How do you cover a patch of protein that offers backbone hydrogen bonds along a strand, greasy side chains beside it, and charged groups on a neighboring helix? A binder has to displace water from all of these without leaving buried polar groups unpartnered. That was the problem posed by our target, the bacterial sulfur reduction protein DsrE.

Here is the target sequence: MELTMIICQNVPEVIWNAFRLANMMLEEMDDVSIFLNGPSVKYQDLDSEQFPLNELAKIFTLSEGRLFA

And here is the starting design, a minibinder of 93 residues: SGYLISLIESGSIPAPDPSKGRNPFVIILSSDRDERRRLKAALKRRYPGVPVLALRGELSSEIGDRLERAARAVSRNPAAADSFQALIEEYEN

Modelled complex:
Amino acid sequence: MELTMIICQNVPEVIWNAFRLANMMLEEMDDVSIFLNGPSVKYQDLDSEQFPLNELAKIFTLSEGRLFA
Amino acid sequence: SGYLISLIESGSIPAPDPSKGRNPFVIILSSDRDERRRLKAALKRRYPGVPVLALRGELSSEIGDRLERAARAVSRNPAAADSFQALIEEYEN
């Protein structure tokens, strides 16, 4: 499968679930690209223990996910 | 966003290519209905035949799991594509 996700909002739970889906698909050797649009480009400021966005984004890029902003 | 629309129209966003057997689809997460409509329209114009799911941003773990399983089914059996399209339509506004 080839997935493109376009994320246009800065809600931590939304971005968290987007990265979780992306990482699950990358584990299955799918291709995933994520485009951060508007307020989501600052997602690193939303990182928390409940929503570990920075950890998931790191896994995404190390797994050959393509992140665009 | 006008920038993102321009990228879609120029083909600069990584284009899922059905001819390469990759089974492409797009998910848009936006709380702005007009933004979802504009992005979806641009994607359908530039990439006809590619499923586009536009959500208010409520991509729950349950929806994500169903999408992954449906995408797997299409990869393993192209005849499952109709079931995948039906799932996309179930989650669209």

Every structure and binding effect I describe was computed, not measured. In the starting model, binder residues Phe25, Ile27 and Leu29 paired their backbone with the target's first strand, with loops and helices gathered around. Each candidate carried one mutation and was compared with the best design so far, which I'll call the incumbent.

The first candidate, Asp17Asn, left predicted binding about the same. In this binder loop, aspartate had only grazed target Glu2, whereas asparagine made a backbone hydrogen bond to Glu2 and a hydrogen bond to target Asp31. A neutral amide seems a comfortable neighbor for acids, but it brought no clear gain, and the starting design stayed.

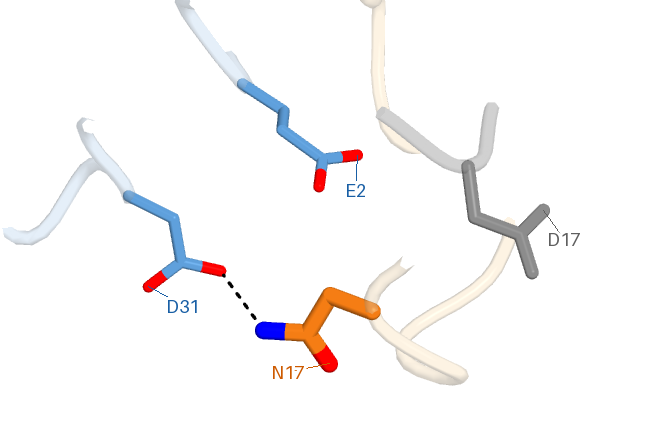
Asp17Asn is shown with the old binder laid onto the new pose, the old side chain gray, the new one orange, and target Glu2 and Asp31 blue. Each close-up shows one of several predicted models, with close polar atoms joined by dashes; the description keeps to bonds found in a majority of the models.

Arg22Lys, further along that loop, was predicted to be harmless. Arginine had formed backbone hydrogen bonds with target Met1 and Glu2 and a salt bridge with target Asp31. Lysine lost those hydrogen bonds but kept the bridge, so either positive side chain appeared to serve. The incumbent kept its arginine.

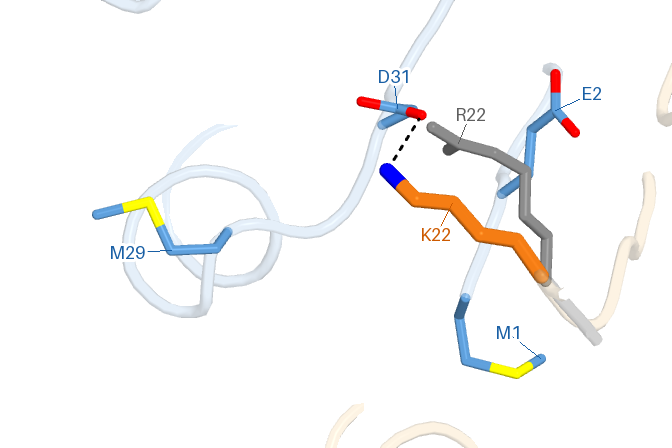
Arg22Lys is shown with target Met1, Glu2, Met29 and Asp31.

Ser60Asn outperformed the incumbent in silico. In the loop before the binder's third helix, serine had scarcely reached target Asn17, while the new residue made a backbone hydrogen bond to it. Nearby, binder Glu58 settled against target Val14 and binder Ser61 gained a backbone hydrogen bond to target Glu13, although the binder's strand lost some packing. I would infer a better seating of the whole loop. This candidate became the incumbent.

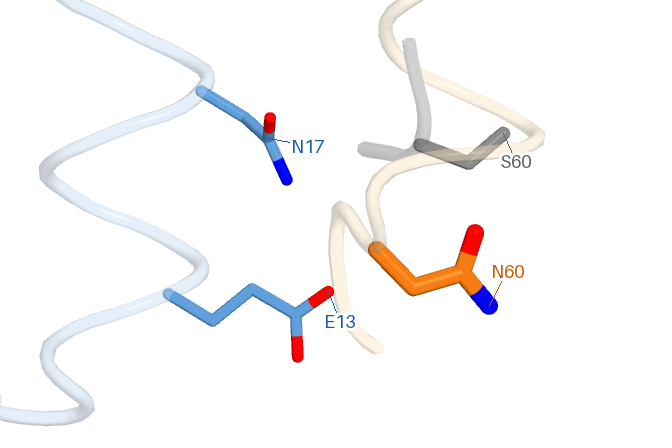
Ser60Asn is shown with target Glu13 and Asn17.

With Leu43Asn, in the binder's second helix, predicted binding was far weaker. Both residues only brushed target Ile6, and the loss of binder Glu58's contact with target Val14 hardly explains so large an effect. Perhaps leucine's size and nonpolar shape supported the binder's own core behind the interface. Leucine stayed.

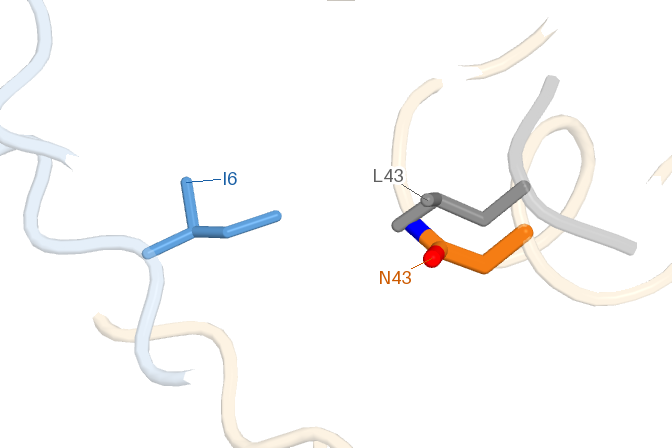
Leu43Asn is shown beside target Ile6.

Leu59Ile was computed to be unfavorable. The loop leucine had rested against both Asn17 and Ala18 on the target helix. Isoleucine kept the packing and backbone hydrogen bond with Asn17 but lost Ala18, and neighboring binder contacts with target Val14 and Leu21 also disappeared. These side chains are isomers, so branching closer to the backbone probably spoiled the fit. The mutation was dropped.

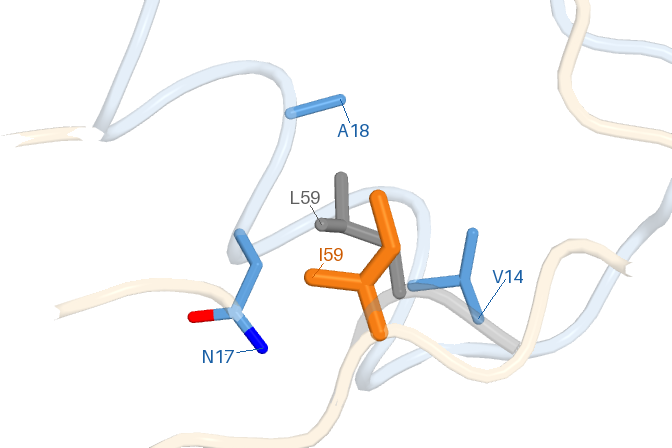
Leu59Ile is shown with target Val14, Asn17 and Ala18.

Val26Ile, in the binder's pairing strand, was predicted to stabilize the complex. Neither residue had more than a glancing contact with target Thr4 and Ile6. Elsewhere, binder Leu43 came to rest on target Ile6, binder Ser75 switched its hydrogen bond from target Asp30 to Glu28, and binder Glu35 lost one to target Asn37. The extra carbon may have improved packing around the strand, though the contacts leave the cause uncertain. Ile26 joined Asn60 in the incumbent.

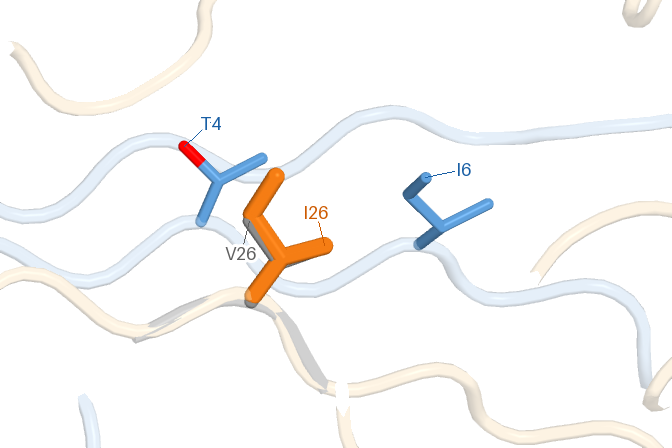
Val26Ile is shown with target Thr4 and Ile6.

Glu68Tyr underperformed in silico and was set aside. From the binder's third helix, glutamate had formed a salt bridge with target Arg20 while lying against target Leu21 and Met24. Tyrosine lay instead against Met24, Met25 and Glu28, with no bridge. Binder Asn60 and Ser61 also lost their backbone hydrogen bonds to the target. Apparently the ring's new packing could not repay those losses.

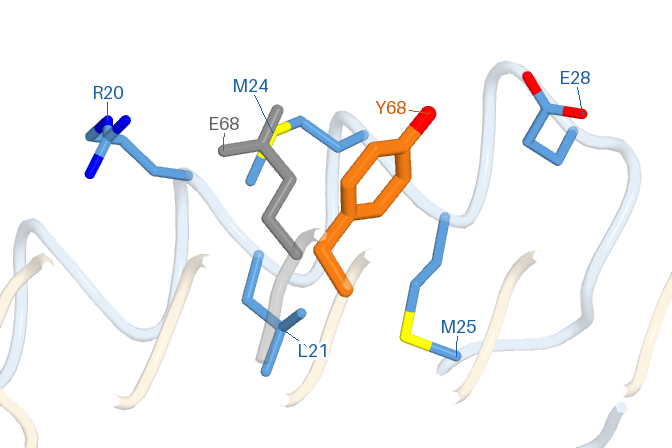
Glu68Tyr is shown with target Arg20, Leu21, Met24, Met25 and Glu28.

Predicted binding was stronger with Ile13Phe. In the loop after the binder's first helix, isoleucine had contacted only target Phe35, whereas phenylalanine reached target Thr4 and Ile6 as well. Binder Pro14 shifted its packing from target Ser33 to Phe35, and binder Leu43 eased away from target Ile6. A flat, wholly nonpolar ring plausibly suited this face of the sheet, where it could span neighboring strands. Phe13 was carried forward.

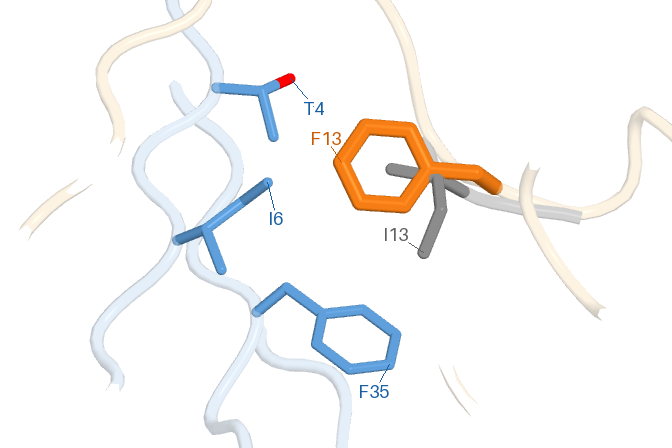
Ile13Phe is shown with target Thr4, Ile6 and Phe35.

Arg72Lys performed about as well as the incumbent in silico and was not adopted. On the binder's third helix, arginine had touched target Met24 and formed a salt bridge with target Glu28. Lysine touched both without the bridge, suggesting that this charge pair contributed little, as often happens when water competes for the charges.

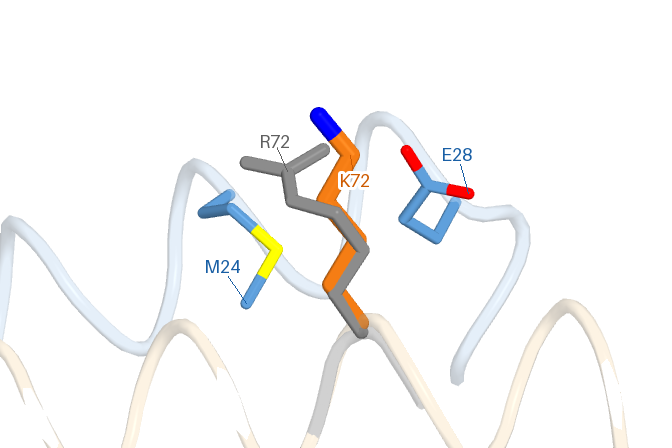
Arg72Lys is shown with target Met24 and Glu28.

Phe13Tyr was predicted to destabilize the complex severely. The loop's ring still met target Thr4 and Phe35 but no longer reached Ile6. Binder Pro14 lost its backbone hydrogen bond to target Thr4 and its contact with Phe35, and binder Pro16 came off target Leu3. Why would one hydroxyl do so much? Burying it without a partner is costly, and accommodating it may have displaced the loop. Phenylalanine remained.

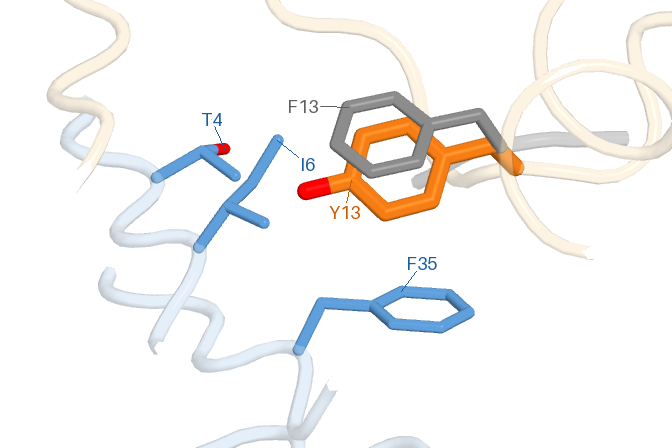
Phe13Tyr is shown with target Thr4, Ile6 and Phe35.

Leu67Ile, in the binder's third helix, was computed to be neutral, and the incumbent stood. Both side chains leaned on target Leu21, and gains elsewhere, including a salt bridge from binder Lys20 to target Glu2, made no evident difference. Notice that the same swap had been unfavorable at position 59. This contact seemed less particular about shape.

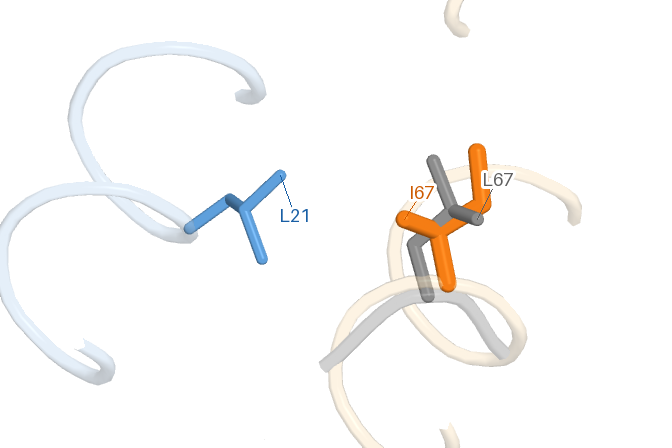
Leu67Ile is shown beside target Leu21.

Leu7Gln changed predicted binding very little. Leucine, in the binder's first helix, had lain against target Phe35, which glutamine only skimmed. With binder Phe13 and Pro14 also covering that ring, the leucine contact may have been dispensable. There was no gain to carry forward.

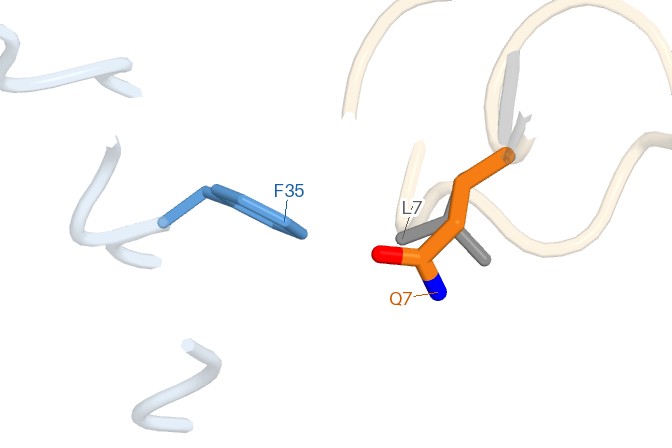
Leu7Gln is shown beside target Phe35.

Ser61Gln was predicted to be harmless, though it did not displace the incumbent. At the start of the binder's third helix, serine had hydrogen-bonded to target Glu13 through both backbone and side chain. Glutamine kept the backbone bond and exchanged the other for contact with target Trp16, possibly an even trade.

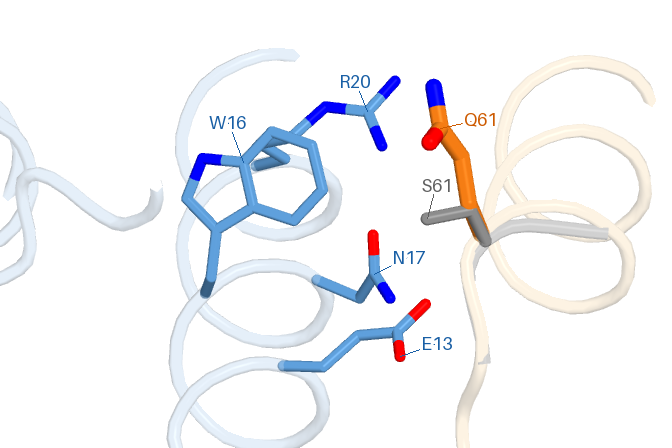
Ser61Gln is shown with target Glu13, Trp16, Asn17 and Arg20.

Asp65His, a turn along that helix, came out level with the incumbent in silico. Aspartate had formed a salt bridge with target Arg20, while histidine found no lasting partner, and binder Glu68 lost its bridge to Arg20 too. Aspartate stayed, but the result suggests that the missing bridge alone did not account for the Glu68Tyr penalty.

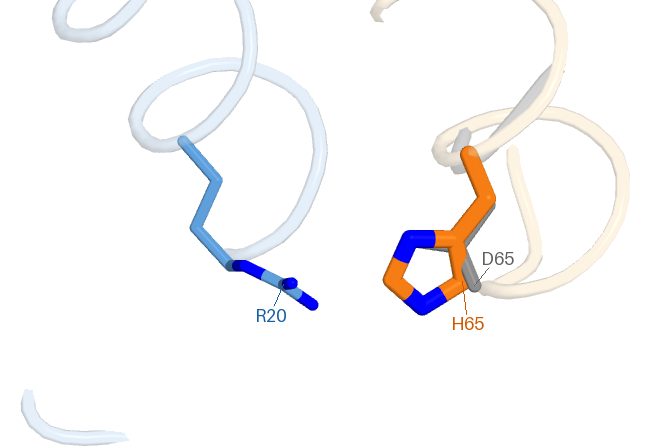
Asp65His is shown beside target Arg20.

Leu43Val was computed to be strongly unfavorable and was rejected. Like leucine, valine made only marginal contact with target Ile6, and elsewhere contacts were both gained and lost, so the interface offered no clear explanation. Valine is nonpolar, yet it shared asparagine's large penalty. My inference is that this position in the second helix needed leucine's length and shape to support the binder's fold.

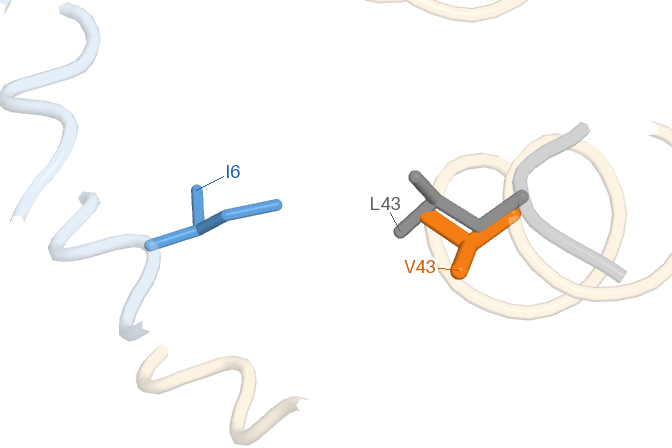
Leu43Val is shown beside target Ile6.

Ala15Pro was predicted to be harmful. Alanine had lightly touched target Thr4, and proline lightly touched target Glu2. The more telling changes were next door, where binder Pro14 lost its hydrogen bond to target Thr4 and its packing against Phe35, and binder Pro16 lost target Leu3. Three consecutive prolines probably restricted the loop to a less suitable shape. Alanine was retained.

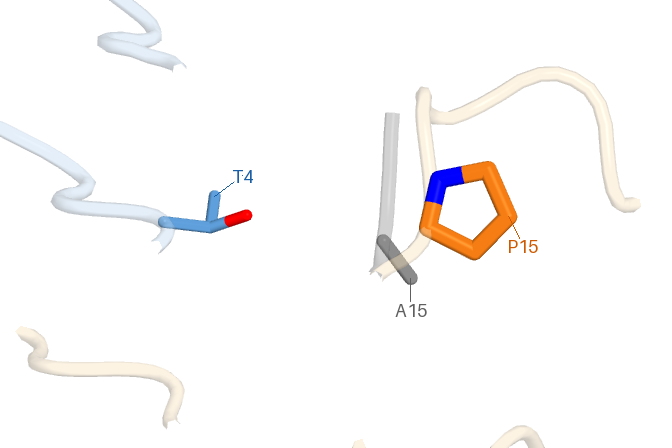
Ala15Pro is shown beside target Thr4.

With Asn23Val, just ahead of the binder's strand, predicted binding was essentially unchanged, and the incumbent held. Either residue sat against target Met1 and paired its backbone with target Glu2. That tolerance makes sense for a hydrogen bond that uses no side-chain atoms.

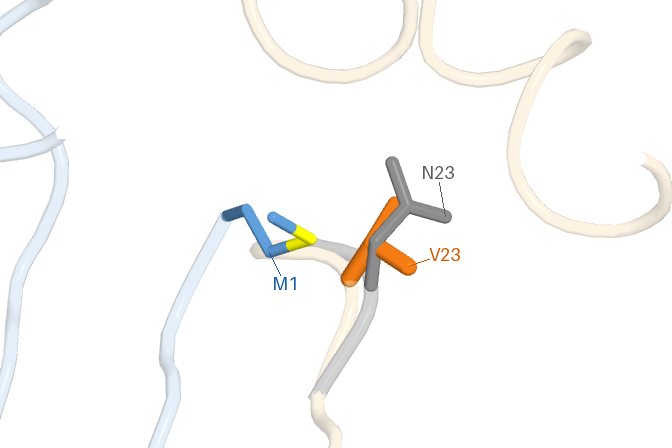
Asn23Val is shown beside target Met1.

The best design overall therefore carried Ile13Phe, Val26Ile and Ser60Asn. It far outperformed the starting design in silico, and its interface was predicted with confidence.

Here is its sequence: SGYLISLIESGSFPAPDPSKGRNPFIIILSSDRDERRRLKAALKRRYPGVPVLALRGELNSEIGDRLERAARAVSRNPAAADSFQALIEEYEN

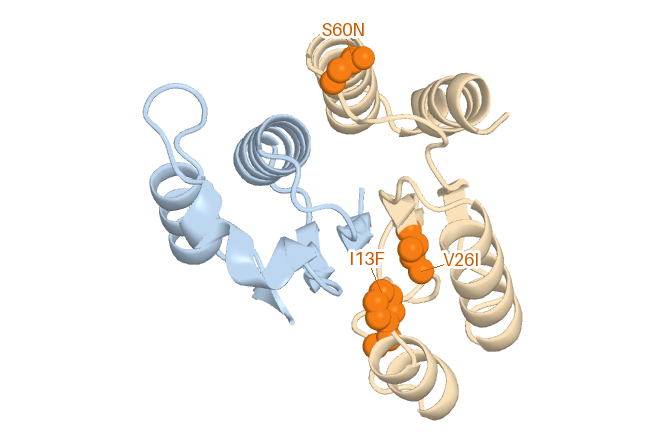
The whole final complex is shown with the target pale blue, the binder pale orange, and the side chains that differ from the start as orange spheres.

So what does this target want from a binder? The predictions favor a strand that pairs binder positions 25, 27 and 29 with the target backbone from Glu2 to Cys8, with isoleucine preferred to valine at binder position 26. Over target Thr4, Ile6 and Phe35, they favor phenylalanine at binder position 13, followed by a loop in which Ala15 lets Pro14 and Pro16 lie against the target. At target Asn17 and Ala18, they favor the binder's Leu59 and Asn60, with the third helix running along target Leu21 and Met24 and glutamate preferred to tyrosine at position 68. Behind the interface, they favor leucine at binder position 43.

The changes to avoid, by these predictions, are a hydroxyl on the ring at 13, proline at 15, a shorter or polar side chain at 43, branching near the backbone at 59, and tyrosine at 68. Binder positions 7, 17, 22, 23, 61, 65, 67 and 72 each tolerated the one alternative tried. On the whole, computed binding responded more to side-chain shape and the seating of the loops than to any single salt bridge.